User: The target is a cyanobacterial CopG family transcriptional regulator: MLQDAIAIRQYQKITDSLVEMSERGYRSTDEMRLFLDGYLSALRFTNAVEAHHIHRLEEEVIRFLYDSSNFASPYEFEFEVERGER
The starting binder is an antibody Fv: VH: QVQLVQSGAEVKKPGASVKVSCKASGYNIRHHFTNWMRQAPGQGLEWMGWIFGAFDATTYADKFQGRVTFTLDTSISTAYMELSRLRSDDTAVYYCARQSLRSRSLGYWGQGTLVTVSS VL: DVVMTQSPLSLPVTLGQPASISCRSSQSLLDDEGRTLLHWYLQKPGQSPQLLIYLASNRASGVPDRFSGSGSGTDFTLKISRVEAEDVGVYYCMQTDDLPYTFGQGTKLEIK

Modelled complex:
């Protein structure tokens, strides 16, 4: 559905922002959760996404946030350059 | 380290179905789009669609709508593509690839699975 | 569907010489965040495609600096400053701005 596509696009924007925050040194899940809560509040306020899709979006972003394999450290950037040669 | 390993080559008759697996390691397959492409002998790359475990979402190119199904088994980190009612022009190498979250590029590809459809 | 058109389709090159491949899209690939959703892949003989350039101009990890990408909007170029034997294969541009995702026809680079 069109609303699913809109929600998935928001998921990509949120997850990209969380990864960027981690790369800039914001490693606390509390800090990243604060960003998430603000973003979701903006979506609710603007009615950009239906309420049940916002709930699903929050669930999936929380799963993303609590999976540490999604977050590279500054050390991993150097390691990923070497792995890219595979 | 990110790696995608596909199931082996298959020979099928017209009218049959084929199911290709794509096992992911080094990341959580739920959080990434898994794209499927194919390439007929001597031809270019053709995008078939993607599956996204978050939101249980799939997208199929119109050409394959109604004949292809993507599924995901996150417990074994494996994506599947099933193509039904096979015909000879479905003979191709089928690829899975992980879509980058940040760029939507396809940075990691499986090794490919040759599916041959002959009578 | 966004149509991706590559030229040339066949590109014989002398070792050590530059090469240039063009890709044109039927609509702008610029998204609402300022990204240009155009990527380049190389498929060496007998291998899977590998990412060379993402977002028009960024080299993927491990890709030599003799490869560069440029362009915006609808016109894109991949350049190889000095062709090496390992560069032989088929080059594809791909857009991921709009569904369905689409590839160019491919450009076969050969050493003459």
């Amino acid at each position: 559905m069109l609303q699913d596509a809109i929600a998935i696009r928001q998921y990509q924007k949120i997850t990209d922002s969380l990864v960027e925050m981690s790369e800039r040194g914001y490693r606390s899940t509390d800090e990243m959760r604060l960003f998430l809560d603000g973003y979701l509040s903006a979506l609710r306020f603007t009615n950009a996404v239906e309420a049940h899709h916002i709930h699903r979006l929050e669930e999936e972003v929380i799963r993303f946030l609590y999976d540490s394999s999604n977050f590279a450290s500054p050390y991993e950037f150097e390691f990923e350059v070497e792995r890219g040669e595979r | 380290q990110v790696q995608l390993v596909q199931s082996g080559a298959e020979v099928k008759k017209p009218g049959a179905s084929v199911k290709v697996s794509c096992k992911a390691s080094g990341y959580n397959i739920r959080h990434h789009f898994t794209n499927w492409m194919r390439q007929a002998p001597g031809q270019g790359l053709e995008w078939m669609g993607w599956i996204f475990g978050a939101f249980d979402a799939t997208t199929y190119a119109d050409k394959f709508q109604g004949r292809v199904t993507f599924t995901l088994d996150t417990s074994i980190s494996t994506a599947y593509m099933e193509l039904s009612r096979l015909r000879s022009d479905d003979t191709a190498v089928y690829y899975c690839a992980r879509q980058s979250l940040r760029s939507r590029s396809l940075g990691y590809w499986g090794q490919g699975t040759l599916v041959t459809v002959s009578s | 569907d966004v149509v991706m058109t590559q030229s040339p389709l066949s590109l014989p090159v002398t070792l050590g010489q530059p090469a240039s491949i063009s890709c044109r899209s039927s609509q702008s690939l610029l998204d609402d965040e300022g990204r240009t959703l155009l990527h380049w892949y190389l498929q060496k003989p007998g291998q899977s495609p590998q990412l060379l350039i993402y977002l028009a101009s960024n080299r993927a990890s491990g890709v030599p600096d003799r490869f560069s990408g440029s362009g915006s909007g609808t016109d894109f170029t991949l350049k190889i400053s000095r062709v090496e034997a390992e560069d032989v294969g088929v080059y594809y541009c791909m857009q991921t701005d709009d569904l369905p995702y689409t590839f160019g026809q491919g450009t076969k680079l050969e050493i003459k």
Where do they meet?

Expert: On a mostly helical surface. With each chain numbered sequentially, heavy-chain CDR-H2 covers target Ile8 and Tyr11, CDR-H1 lies along Glu60 to Asp67, and CDR-H3 reaches Asp16 and Val19. Light-chain CDR-L1 meets target Arg9 and Lys13. All structures and binding effects here are computed, not measured.

User: How does heavy-chain F52L change binding?

Expert: It boosts predicted binding greatly, and this mutant becomes the template, the design to beat. In CDR-H2, Phe52 rests against target Ile8 and Tyr11, while leucine touches only Tyr11. The binder shifts: heavy-chain His31 now hydrogen-bonds to target Tyr11 through backbone, and heavy-chain His32 and Arg102 gain hydrogen bonds to target Asn70 and Asp16, respectively. The smaller side chain may let the loops settle better.

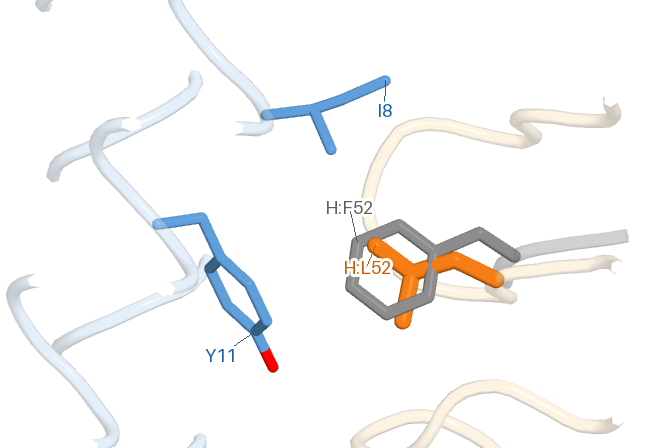
Heavy-chain F52L, old side chain gray and new orange, with target Ile8 and Tyr11 in blue. The close-ups each come from a single predicted structure, whose polar contacts are dashed; a bond that most other predictions lack is treated as absent in the text.

User: Do heavy-chain R30K and R102N together help or harm?

Expert: They harm predicted binding. Lys30 loses arginine's salt bridge to target Glu60 but stays near the like-charged Arg63. Asn102 keeps a backbone hydrogen bond to target Asp16, but gives up the Glu23 salt bridge and packing against Asp16 and Glu20. Either shortened side chain could be responsible.

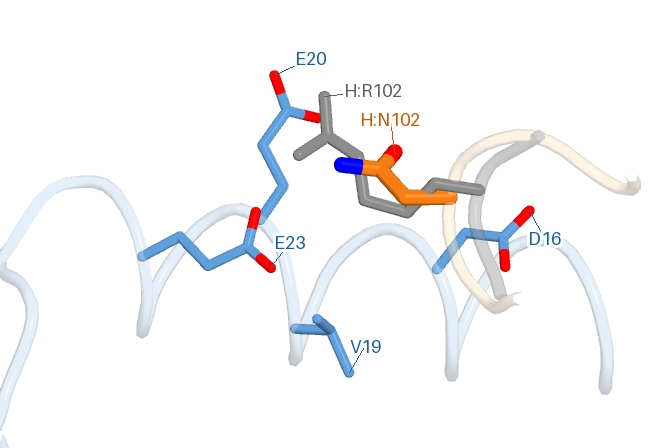
Heavy-chain R102N with target Asp16, Val19, Glu20 and Glu23.

User: Where does the heavy-chain Y27E, R104G mutant land relative to the template?

Expert: Below it, as modelled. Position 27 only grazes target Ser69 either way, and Gly104 loses a faint contact with target Gln12. Heavy-chain Arg102 also rearranges its contacts, but none of this clearly explains the drop.

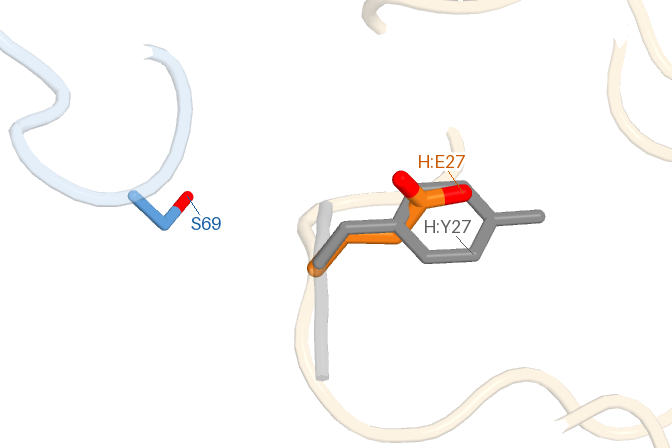
Heavy-chain Y27E with target Ser69.

User: What do heavy-chain F33V and R102A do to binding?

Expert: They are predicted to erode it severely. The mutant has no reliable pose. In the template, Phe33 covers target Ile8 and Gln12, and Arg102 engages target Asp16, Glu20 and Glu23, so trimming both plausibly weakens two patches at once.

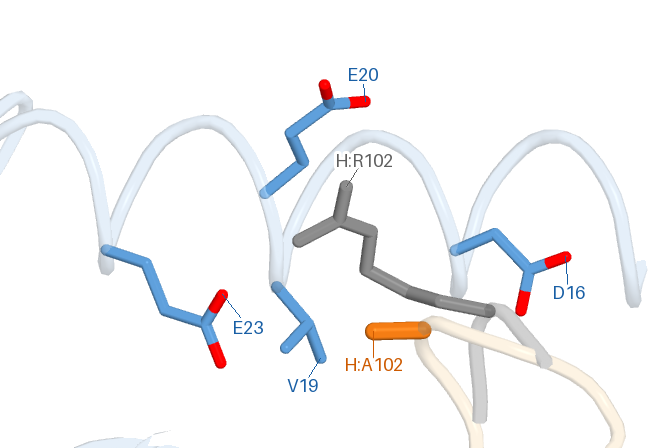
Heavy-chain R102A with target Asp16, Val19, Glu20 and Glu23.

User: Does heavy-chain L101T help or harm?

Expert: Neither, really, by prediction, so the template stays. This CDR-H3 residue leaves target Phe64 for Thr15 and Val19, apparently an even trade.

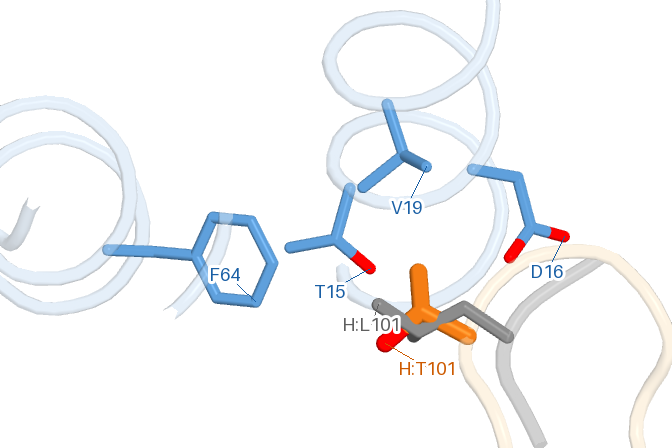
Heavy-chain L101T with target Thr15, Asp16, Val19 and Phe64.

User: Where does heavy-chain F55R with light-chain R35S land?

Expert: Far below the template in predicted binding, with no trustworthy pose. Heavy-chain Phe55 nestles among target Ala7, Ile8, Tyr11, Arg56, Leu57 and Glu60, a largely nonpolar patch that probably suits arginine poorly. Light-chain Arg35's salt bridge to target Asp16 is removed too.

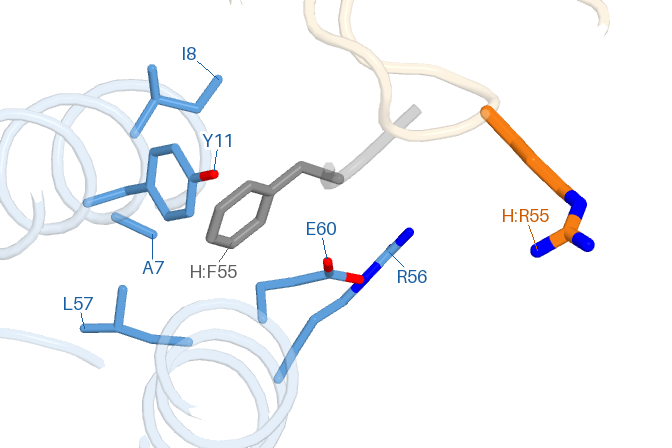
Heavy-chain F55R laid onto the template's pose, with target Ile8, Tyr11, Arg56 and Leu57.

User: How do heavy-chain H31F and F55L change binding?

Expert: They boost predicted binding, and both enter the template. Phe31 loses histidine's hydrogen bond to target Asp67 but still lies against Arg63, Phe64, Asp67 and Asn70, where a less polar ring may fit better. Leu55 covers just target Ile8 and Tyr11, while neighbouring heavy-chain Ala54 gains a backbone hydrogen bond to target Arg56. Neither substitution can be credited alone.

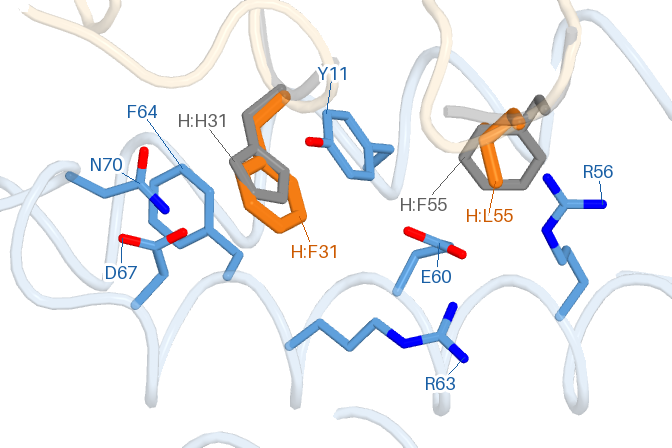
Heavy-chain H31F and F55L with target Tyr11, Arg56, Arg63, Phe64, Asp67 and Asn70.

User: Do heavy-chain R30Q and F31I help or harm?

Expert: They harm predicted binding badly and leave the pose uncertain. Neutral glutamine cannot replace Arg30's salt bridge to target Glu60, and branched isoleucine may fit poorly where the flat ring meets target Arg63 and Phe64.

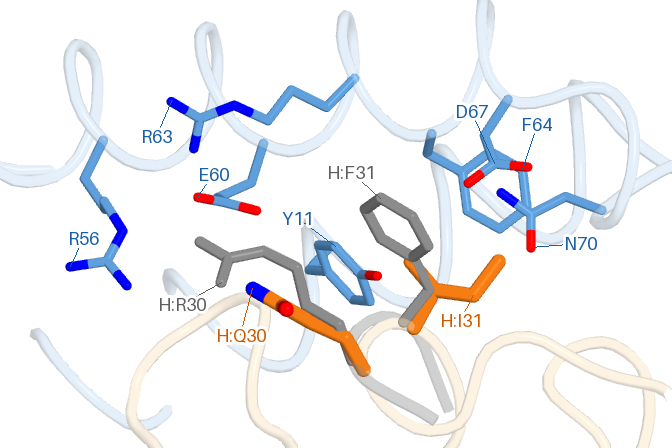
Heavy-chain R30Q and F31I laid onto the template's pose, with target Glu60, Arg63 and Phe64.

User: Where does the heavy-chain L52F, L55D mutant rank?

Expert: Far below the template, as computed, without a dependable pose. Both leucines touch target Tyr11, and Leu55 also meets target Ile8. Restoring the ring at 52 reverses an earlier gain, and burying aspartate against these residues is probably costly.

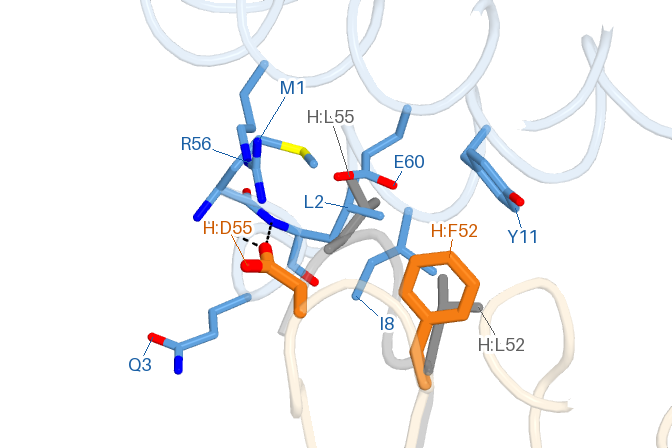
Heavy-chain L52F and L55D with target Ile8, Tyr11, Arg56 and Glu60.

User: What does heavy-chain S100L do to binding?

Expert: It leaves predicted binding about as is, and is not kept. Neither side chain makes lasting contact with the target, so the added nonpolar surface seems to go unused.

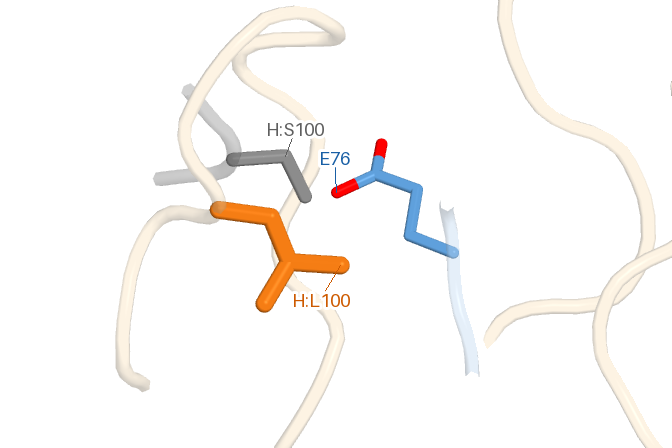
Heavy-chain S100L with target Glu76.

User: Do heavy-chain L52F and L101F help or harm?

Expert: They harm modelled binding greatly. Phe52 still meets target Tyr11, and Phe101 reaches target Val19 as well as Phe64. But the binder shifts, losing hydrogen bonds from CDR-H1 to target Tyr11 and Asn70. Both bonds appear with F52L, so the ring at 52 is a suspect, though Phe101 may contribute.

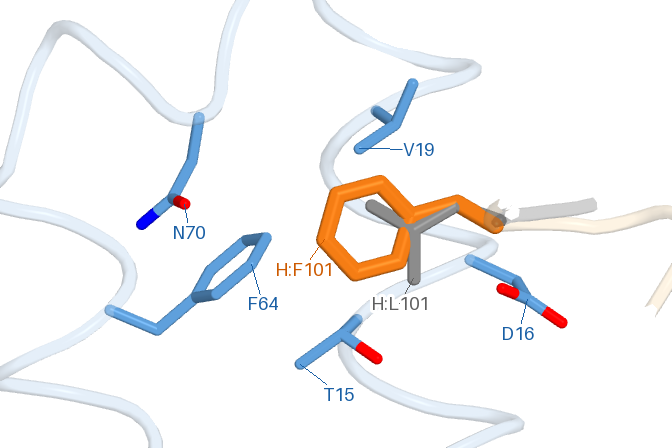
Heavy-chain L101F with target Thr15, Val19, Phe64 and Asn70.

User: Where does heavy-chain L52Y with light-chain Y101T land?

Expert: Far below the template in the predictions, which cannot place it reliably. Another aromatic at heavy-chain 52 may crowd target Tyr11. Light-chain Tyr101 only brushes target Gln12, but could matter by supporting nearby loops.

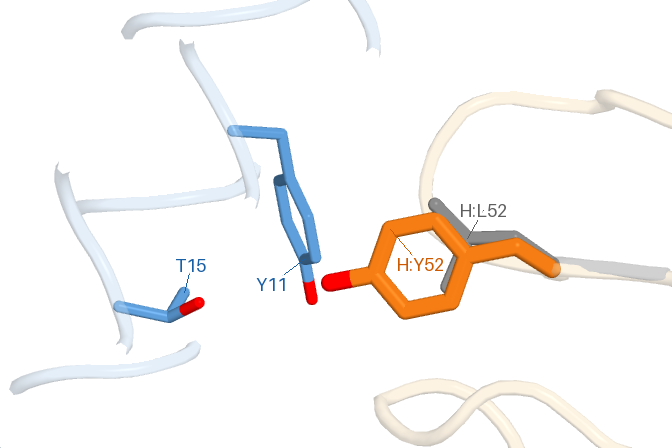
Heavy-chain L52Y laid onto the template's pose, with target Tyr11 and Thr15.

User: How do light-chain E33S and D97I change binding?

Expert: They leave expected binding much the same, so the template stands. Ser33 gives up glutamate's packing and salt bridge with target Lys13, and position 97 has no stable target contact either way. That bridge appears dispensable.

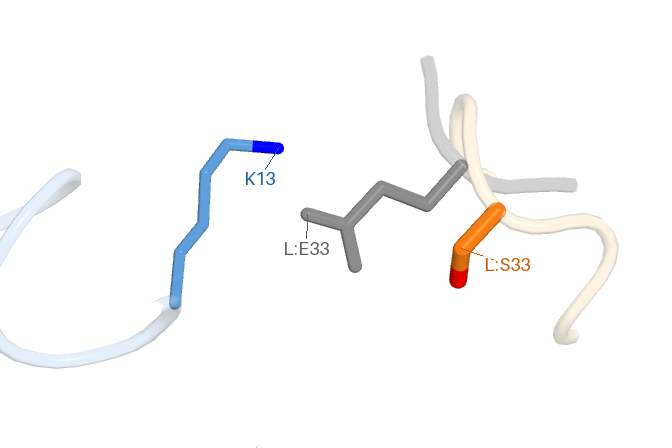
Light-chain E33S with target Lys13.

User: Does heavy-chain F33V with light-chain R35Y help or harm?

Expert: It harms predicted binding severely. Heavy-chain Val33 keeps target Gln12 but no longer reaches Ile8, and light-chain Tyr35 loses arginine's salt bridge to target Asp16. Both positions figure in earlier steep drops, though neither is changed alone.

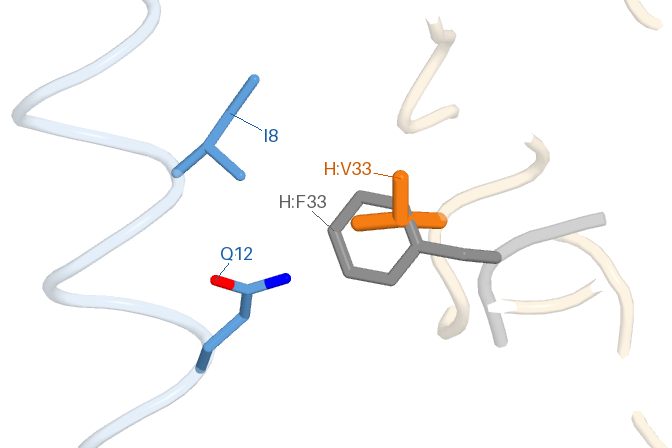
Heavy-chain F33V with target Ile8 and Gln12.

User: Where does the heavy-chain L101T, R102Y mutant land?

Expert: Above the template in predicted binding, and it becomes the new one. Thr101 again trades target Phe64 for Thr15 and Val19. Tyr102 gives up salt bridges to target Glu20 and Glu23, but keeps the backbone hydrogen bond to Asp16 and spreads across Asp16, Val19, Glu20 and now Arg24. Since L101T alone is neutral on an earlier template, the gain probably comes from tyrosine's packing or from the pairing.

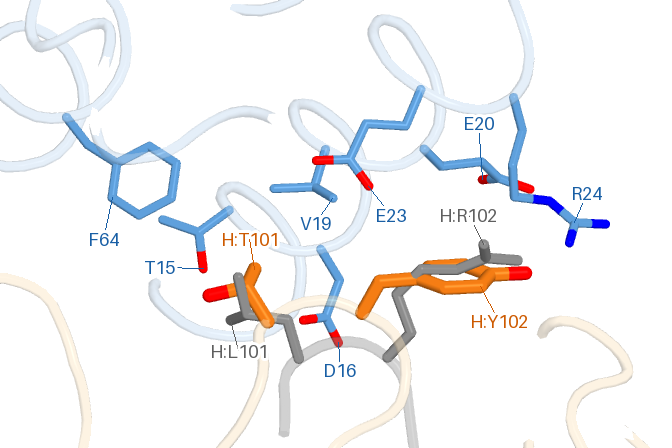
Heavy-chain L101T and R102Y with target Thr15, Asp16, Val19, Glu20 and Arg24.

User: What do heavy-chain R104N and S105A do to binding?

Expert: They erode it, as modelled. Arg104 lies against target Gln12 and forms a salt bridge with Asp16, whereas asparagine only hydrogen-bonds to Gln12. Ala105 adds just a glancing contact with target Gly84. The pose shifts and heavy-chain His32 loses its bond to target Asn70, so the missing charge may be only part of the cause.

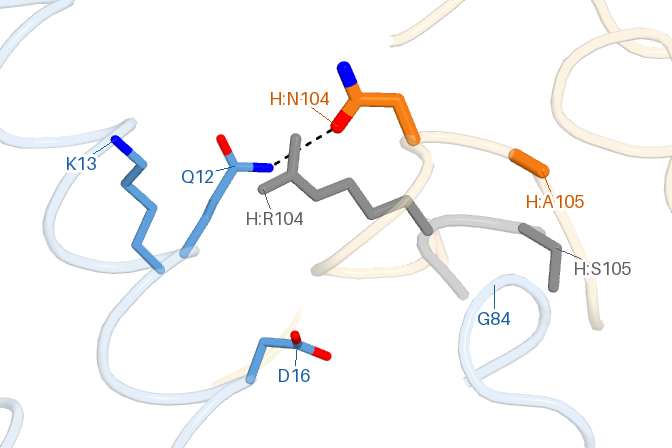
Heavy-chain R104N and S105A with target Gln12, Lys13, Asp16 and Gly84.

User: Does heavy-chain L55K help or harm?

Expert: It harms predicted binding. Leu55 sits against target Ala7, Ile8 and Tyr11, while lysine merely skims Met1 and Leu2. Heavy-chain Gly53 and Ala54 also lose their backbone hydrogen bonds to target Arg56. The charge seems to avoid the nonpolar patch and unsettle the loop.

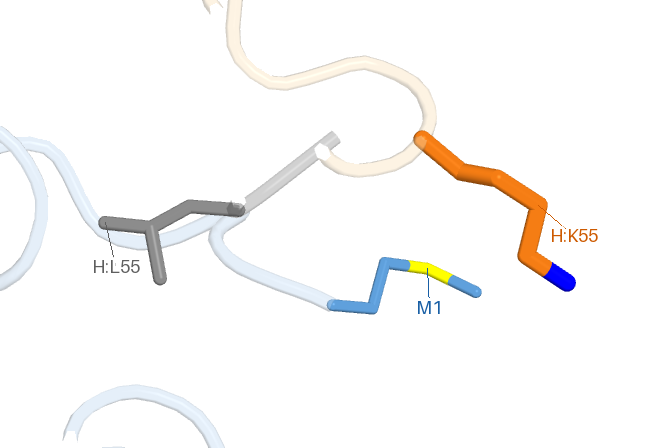
Heavy-chain L55K, with the template laid onto the mutant's pose, near target Met1.

User: Which design is best overall?

Expert: The one carrying heavy-chain H31F, F52L, F55L, L101T and R102Y. It is predicted to bind far better than the start, with a confidently modelled interface.

Its sequence: VH: QVQLVQSGAEVKKPGASVKVSCKASGYNIRFHFTNWMRQAPGQGLEWMGWILGALDATTYADKFQGRVTFTLDTSISTAYMELSRLRSDDTAVYYCARQSTYSRSLGYWGQGTLVTVSS VL: DVVMTQSPLSLPVTLGQPASISCRSSQSLLDDEGRTLLHWYLQKPGQSPQLLIYLASNRASGVPDRFSGSGSGTDFTLKISRVEAEDVGVYYCMQTDDLPYTFGQGTKLEIK

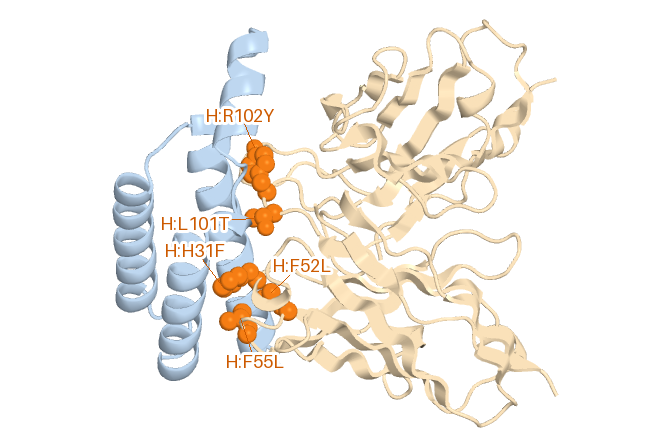
The final complex, target pale blue and binder pale orange, with side chains that differ from the start as orange spheres.

User: What does this target want from a binder?

Expert: The predictions favor nonpolar cover for target Ile8 and Tyr11, with leucine at heavy-chain 52 and 55 and phenylalanine at 33. They also favor heavy-chain Phe31 against target Phe64, and heavy-chain Thr101 with Tyr102 around target Val19. Arginine appears useful where it meets an acid: heavy-chain 30 with target Glu60, and heavy-chain 104 and light-chain 35 with target Asp16.

They disfavor aromatic rings at heavy-chain 52, charge at 55, and small side chains at 33 or 102. The preferences at 52 and 55 have support from single substitutions, while the others are inferred from pairs.